# Mutating a minibinder against a histidine phosphatase family protein

The target, a histidine phosphatase family protein from Actinomycetota: MPLYLVRHAKAGSRHDFDGDDRDRPLTNSGRKQAAVLAERLSAVTPTVILSSPYLRCVETVEPLAIAIAAQVQTDERLAEFLESSSATGLARLLDVLRQLPDRAVVCSHGDVIPAIVESLADQGMRIDGTPQWGKASVWVLDRDDKQFVSARSWAPPVID

The starting design, an 88-residue minibinder: NLKDFEAIRPYFKIFRKLKVEAEKIKDKSDKEQAKILKAVADEYVKENNLKLSFSTYVKRMKELGSGSDDGIDFIMDDKTNVEDLDFL

Backbone model:
Amino acid sequence: MPLYLVRHAKAGSRHDFDGDDRDRPLTNSGRKQAAVLAERLSAVTPTVILSSPYLRCVETVEPLAIAIAAQVQTDERLAEFLESSSATGLARLLDVLRQLPDRAVVCSHGDVIPAIVESLADQGMRIDGTPQWGKASVWVLDRDDKQFVSARSWAPPVID
Amino acid sequence: NLKDFEAIRPYFKIFRKLKVEAEKIKDKSDKEQAKILKAVADEYVKENNLKLSFSTYVKRMKELGSGSDDGIDFIMDDKTNVEDLDFL
Repeated sequence: MPLYLVRHAKAGSRHDFDGDDRDRPLTNSGRKQAAVLAERLSAVTPTVILSSPYLRCVETVEPLAIAIAAQVQTDERLAEFLESSSATGLARLLDVLRQLPDRAVVCSHGDVIPAIVESLADQGMRIDGTPQWGKASVWVLDRDDKQFVSARSWAPPVID
Repeated sequence: NLKDFEAIRPYFKIFRKLKVEAEKIKDKSDKEQAKILKAVADEYVKENNLKLSFSTYVKRMKELGSGSDDGIDFIMDDKTNVEDLDFL
């Protein structure tokens, strides 16, 4: 049974935002993307929702959490790779993913998700279809007994 | 498809390097940051024998949806003339 890796939806410009980057919210288009994601991901019967603590990530999966009467759980290991993006940190994050229940939804950032996919592909995970990397894209990671065997991706919701 | 994924690997390796550097230099002007980030990308390109200009890198990352909200958004801004980036 798969895991679902979600890149946060469209957020405001960092240069135009006055405040802590952790608090930079989704745009109106990003909120519409989050609503579509809630519809799509409700259909896969998620078991748990894990997210980077950055507001844009939490907001991306909060409509899903409401739709399935769950809570968003946060984990700092899903935060953007700054100076803490060591090989050890990524290895710990991959181990967390291996231990998650089936159909877990995991929301993170545009630097973290490609690093996860790249590392698993280097370990032999197959990549099916044309990779999708945009904001609000979803990677579906198929597992066999805690081993990631293949992955495919969903294009971001198209808004406007 | 593994072939499509392998083609994009260098782009995400560059992206990760730029994100790390951008945080270190966030107090500098946009022009100074752009010059430093271009130098970081060009160094990776040279070390790995790639044929990739910085403007081509930026253009393709924009097409991949890396958008203006990724911490290097001043380079990815829709108003930035990407061809000018090669002359920094």

The site had two parts. The binder's first helix lay against a hydrophobic target patch (Pro114, Val117, Ile127, Trp133) with acidic residues nearby (Glu80, Asp111, Glu118, Asp122). An aspartate-rich binder loop after the third helix met a more basic target region (Arg7, Arg14, His15, Arg24, Lys135).

All structures and binding outcomes here were computed, and none was checked by experiment. Each mutant was compared with the parent, the best design up to that point.

## 1. Arg16 to Met and Gly65 to Gln

Following Arg16 to Met and Gly65 to Gln, predicted binding was far weaker, with no reliable pose. In the parent, first-helix Arg16 formed a salt bridge with target Glu118, and the loop backbone at Gly65 hydrogen-bonded to target Arg7 and Lys135. Losing either the charge or glycine's flexibility could have been responsible.

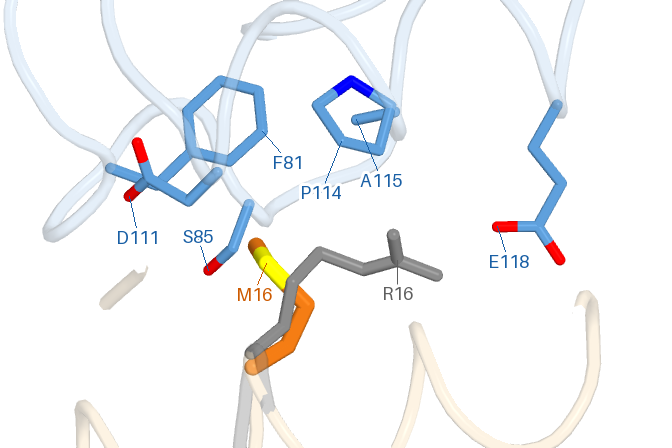
Arg16 to Met near target Asp111 and Glu118, with the old side chain gray, the new one orange and target residues blue. Dashes in these pictures mark polar contacts in a single prediction; the text goes by what most predictions agree on, which may be fewer bonds.

## 2. Asp73 to His

Next came Asp73 to His, which left predicted binding about the same. The loop aspartate had hydrogen-bonded to target Ser13 and the backbone of Arg14 and His15, whereas histidine only rested against His15. Those bonds seemed dispensable, or the ring made up for them. The parent was retained.

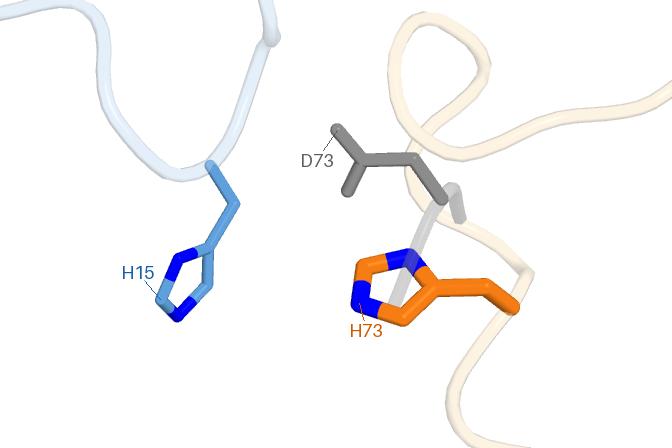
Asp73 to His beside target His15, with the old binder laid onto the new pose.

## 3. Phe12 to Leu and Phe15 to Ile

The predicted effect of Phe12 to Leu with Phe15 to Ile was strongly unfavorable. In the parent's first helix, Phe12 lay against target Pro114 and Trp133, and Phe15 against target Asp111. The mutant could not be placed with confidence, perhaps because the smaller side chains left that helix face underfilled.

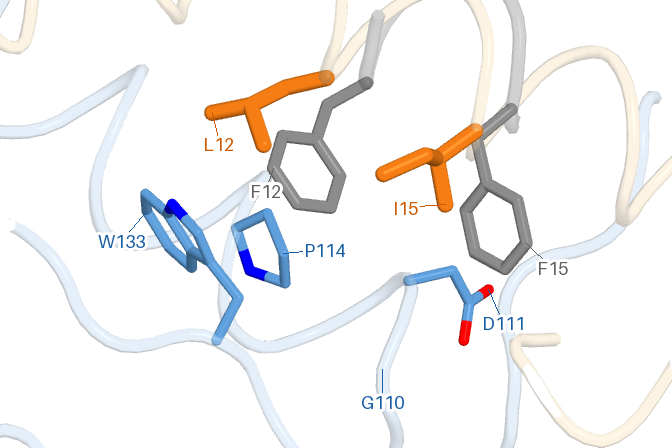
Phe12 to Leu and Phe15 to Ile, with target Asp111, Pro114 and Trp133.

## 4. Phe12 to Ile and Ser66 to Arg

After Phe12 to Ile and Ser66 to Arg, modelled binding weakened greatly, and no dependable complex emerged. Beta-branched isoleucine may have fitted poorly where Phe12 met target Pro114 and Trp133. Alternatively, arginine may have been repelled by target Arg7 and Lys135, which the loop serine had only brushed.

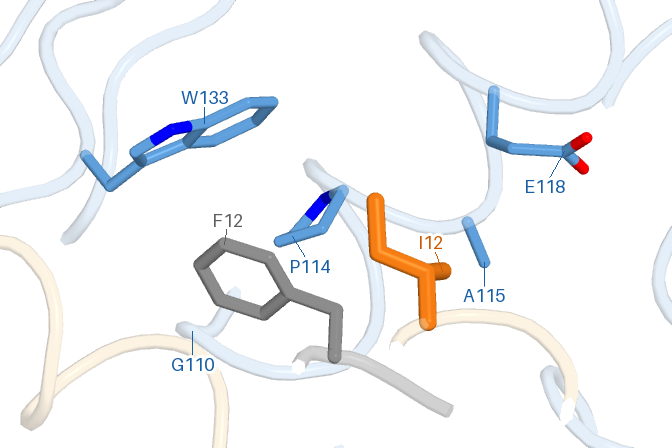
Phe12 to Ile, with target Pro114, Glu118 and Trp133.

## 5. Asp30 to Glu

Asp30 to Glu, in the binder's second helix, hurt predicted binding badly. Asp30 had only grazed target His15, yet lengthening it by one methylene left no trustworthy pose. The contacts did not explain so large a loss.

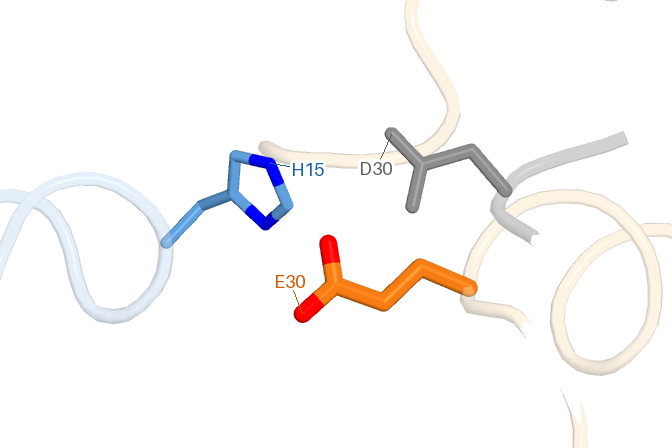
Asp30 to Glu near target His15.

## 6. Leu64 to Phe

For Leu64 to Phe, the computed effect on binding was essentially null. This third-helix position kept its main-chain hydrogen bond with target Gly134. Such a bond needs no particular side chain, which probably explained the tolerance. The mutation was not kept.

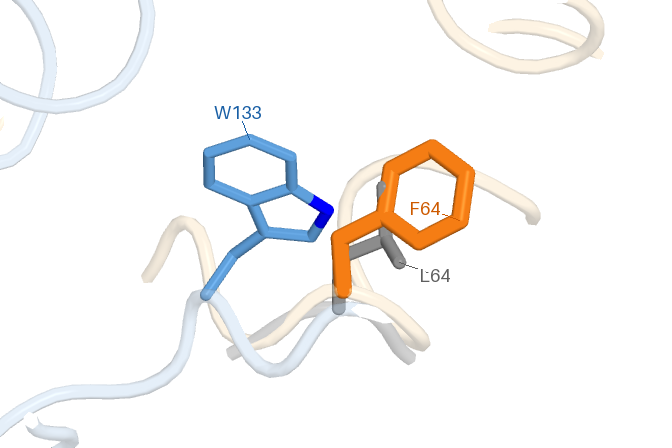
Leu64 to Phe near target Trp133.

## 7. Phe12 to Leu

Following Phe12 to Leu alone, the binder was predicted to bind about as strongly as before. Leucine still nestled against target Pro114 and Trp133, although binder Gly65 lost its hydrogen bond to target Arg7. Mutant 3's loss therefore probably came from Phe15 to Ile or from the combination. The parent stayed unchanged.

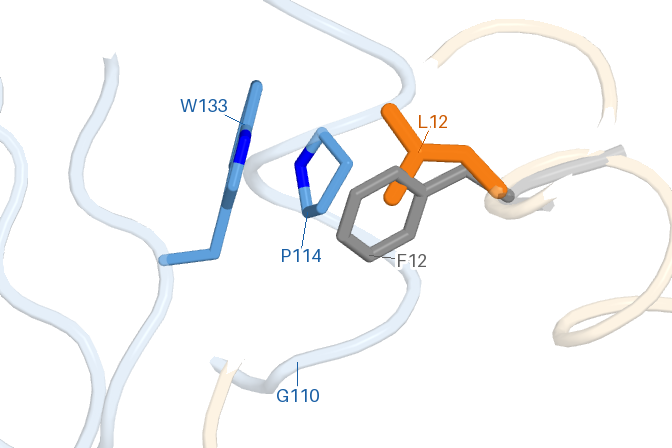
Phe12 to Leu, with target Gly110, Pro114 and Trp133.

## 8. Phe5 to Tyr and Lys19 to Glu

This mutant paired Phe5 to Tyr with Lys19 to Glu in the first helix. It sharply reduced predicted binding and gave no reliable pose. Phe5 had sat against target Val117, Glu118, Ala121, Ile127 and Trp133, a largely nonpolar setting that might disfavor a hydroxyl. Lys19, though near target Arg14, had formed a salt bridge with target Glu80, which glutamate could repel. The two effects could not be separated.

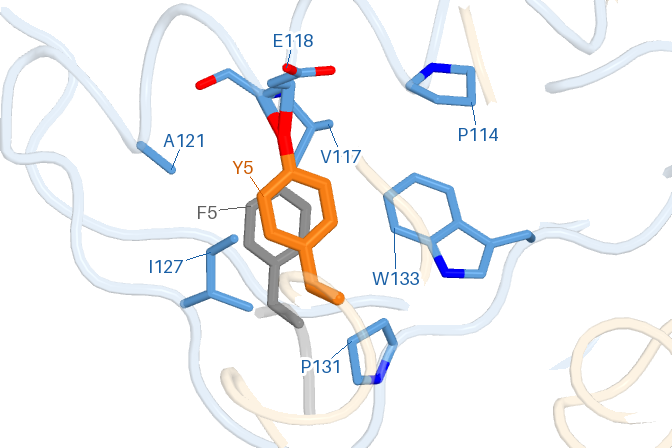
Phe5 to Tyr among target Val117, Ala121, Ile127 and Trp133.

## 9. Phe5 to Trp

Phe5 to Trp registered as strongly unfavorable for predicted binding. The mutant had no convincing placement on the target. Tryptophan is also aromatic and hydrophobic, so its larger ring system may simply have overfilled the space between target Val117, Ile127 and Trp133.

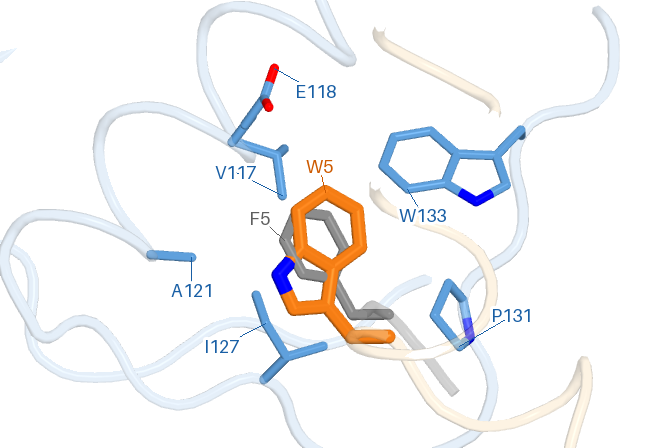
Phe5 to Trp among target Val117, Ile127, Pro131 and Trp133.

## 10. Phe74 to Ser

With Phe74 to Ser, the binder was expected to bind far more weakly, and its pose became uncertain. The phenyl ring had leaned on target His15. Small, polar serine could hardly replace that surface, and the ring may also have helped shape the binder's loop.

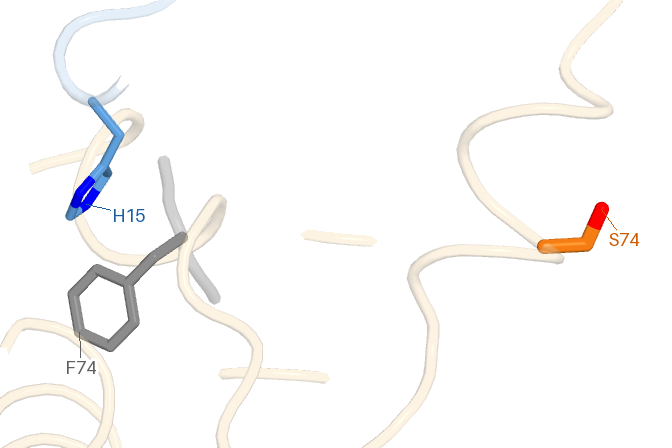
Phe74 to Ser beside target His15, with the mutant laid onto the parent's pose.

## 11. Ile8 to Val and Lys13 to Arg

Next were Ile8 to Val and Lys13 to Arg, both in the first helix. Together they helped predicted binding. Valine kept the contact with target Trp133, and arginine kept the salt bridge with target Glu118. Elsewhere, binder Ser68 gained a hydrogen bond to target Lys135, binder Asp70 approached the like charge of target Glu80, and binder Phe5 lost contact with target Ala121.

Arginine's guanidinium may have paired better with the carboxylate, but neither mutation was tested alone. This mutant became the parent.

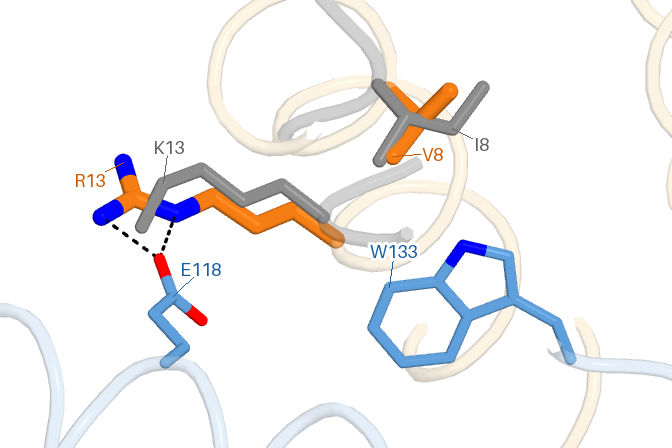
Ile8 to Val and Lys13 to Arg, with target Glu118 and Trp133.

## 12. Val20 to Ala

The modelled effect of Val20 to Ala on binding was roughly neutral. This first-helix valine had only skimmed target Phe81 and Leu82, and alanine made no lasting contact, so there was apparently little to lose. Val20 was retained.

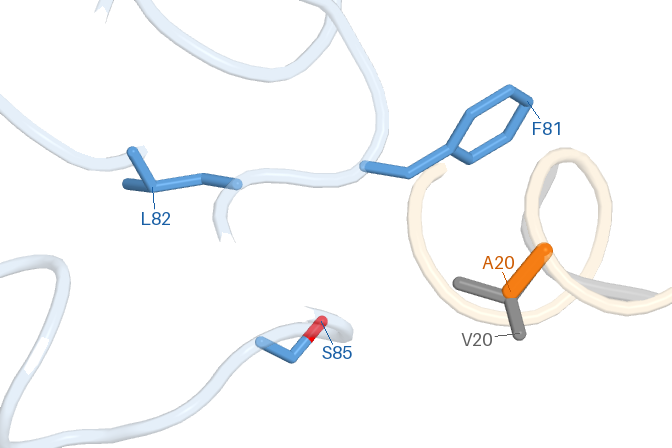
Val20 to Ala near target Phe81, Leu82 and Ser85.

## 13. Phe5 to Asp and Ser66 to Asn

Following Phe5 to Asp and Ser66 to Asn, predicted binding fell steeply, leaving no credible pose. Aspartate put a negative charge where the ring had met the target's hydrophobic patch and Glu118. That seemed the likelier cause, since Ser66 only lightly touched target Arg7, Trp133 and Lys135, but asparagine could not be ruled out.

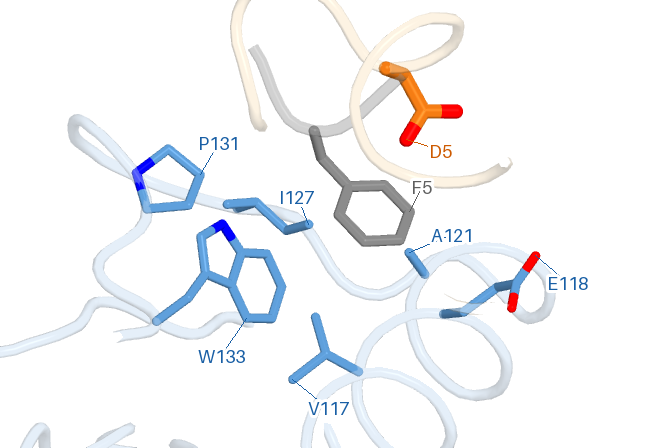
Phe5 to Asp near target Val117, Glu118 and Trp133, with the mutant laid onto the parent's pose.

## 14. Val8 to Leu and Asp30 to Glu

Here Val8 to Leu came with Asp30 to Glu, and the pair greatly hurt predicted binding. Leucine still met target Trp133. Asp30 in this parent lay against target His15 and hydrogen-bonded to it, whereas glutamate held no steady contact. Hydrogen bonds from binder Asn1 to target Ile127 and binder Ser68 to target Lys135 also disappeared, as did a like-charge approach between binder Lys26 and target Arg14. Given mutant 5, glutamate was the main suspect.

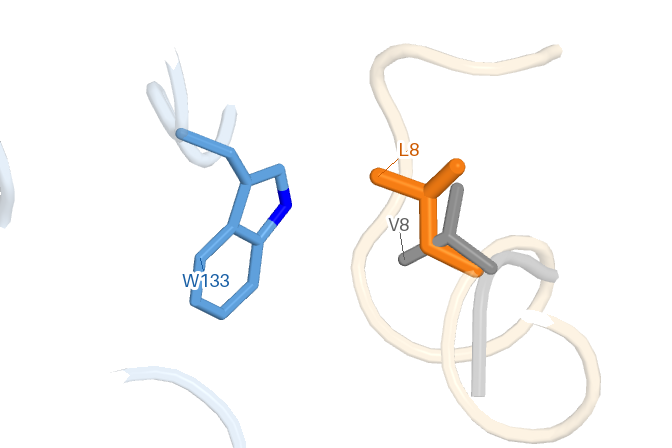
Val8 to Leu beside target Trp133.

## 15. Ser66 to Tyr

The predicted effect of Ser66 to Tyr on binding was strongly favorable. Where serine had made only glancing contacts, tyrosine lay against target Arg7 and Gly110 and hydrogen-bonded to the Gly110 backbone. Its ring probably filled a gap while carrying a hydroxyl beyond serine's reach.

Binder Gly65 gained a hydrogen bond to target Lys135 as binder Ser68 lost its own. Like-charge approaches from binder Lys26 to target Arg14 and binder Asp70 to target Glu80 were relieved. The mutation was kept.

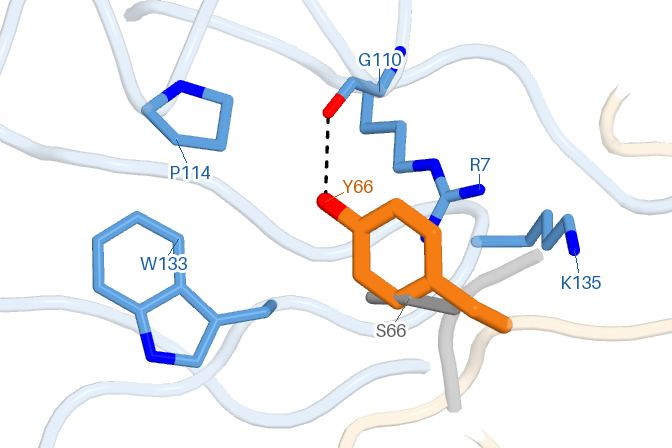
Ser66 to Tyr, with target Arg7, Gly110, Trp133 and Lys135.

## The final design

Mutant 15 was the best overall, with far better predicted binding than the start and a confidently modelled interface. It carried Ile8 to Val, Lys13 to Arg and Ser66 to Tyr.

Final sequence: NLKDFEAVRPYFRIFRKLKVEAEKIKDKSDKEQAKILKAVADEYVKENNLKLSFSTYVKRMKELGYGSDDGIDFIMDDKTNVEDLDFL

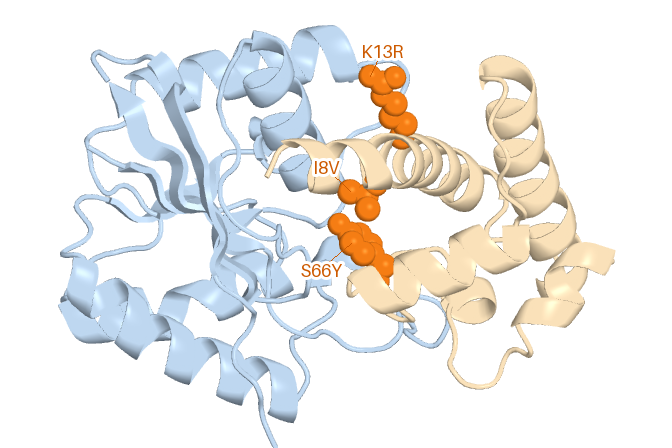
The final complex, with the target pale blue, the binder pale orange and the side chains changed from the start as orange spheres.

## What the predictions favored

On the binder's first helix, the predictions favored nonpolar side chains sized to the patch around target Trp133: phenylalanine at 5, phenylalanine or leucine at 12, and valine at 8, tested only alongside Arg13. Binder Phe15 also appeared worth keeping. Positive side chains matched the neighboring acids, with binder Arg9, Arg13 and Arg16 pairing with target Glu118, and binder Lys19 with target Glu80.

In the binder's loop, they favored tyrosine at 66, the clearest single gain, and phenylalanine at 74. Binder Gly65, Asp69 and Asp70 supplied backbone hydrogen bonds and negative charge to the target's basic region. Binder positions 20, 64 and 73 each tolerated the one replacement tried.

The single mutations to avoid were Phe5 to Trp, Asp30 to Glu and Phe74 to Ser. Polar groups at 5, isoleucine at 12 or 15, loss of positive charge at 16 or 19, glutamine at 65 and arginine at 66 also looked risky for predicted binding, although that evidence came only from double mutants.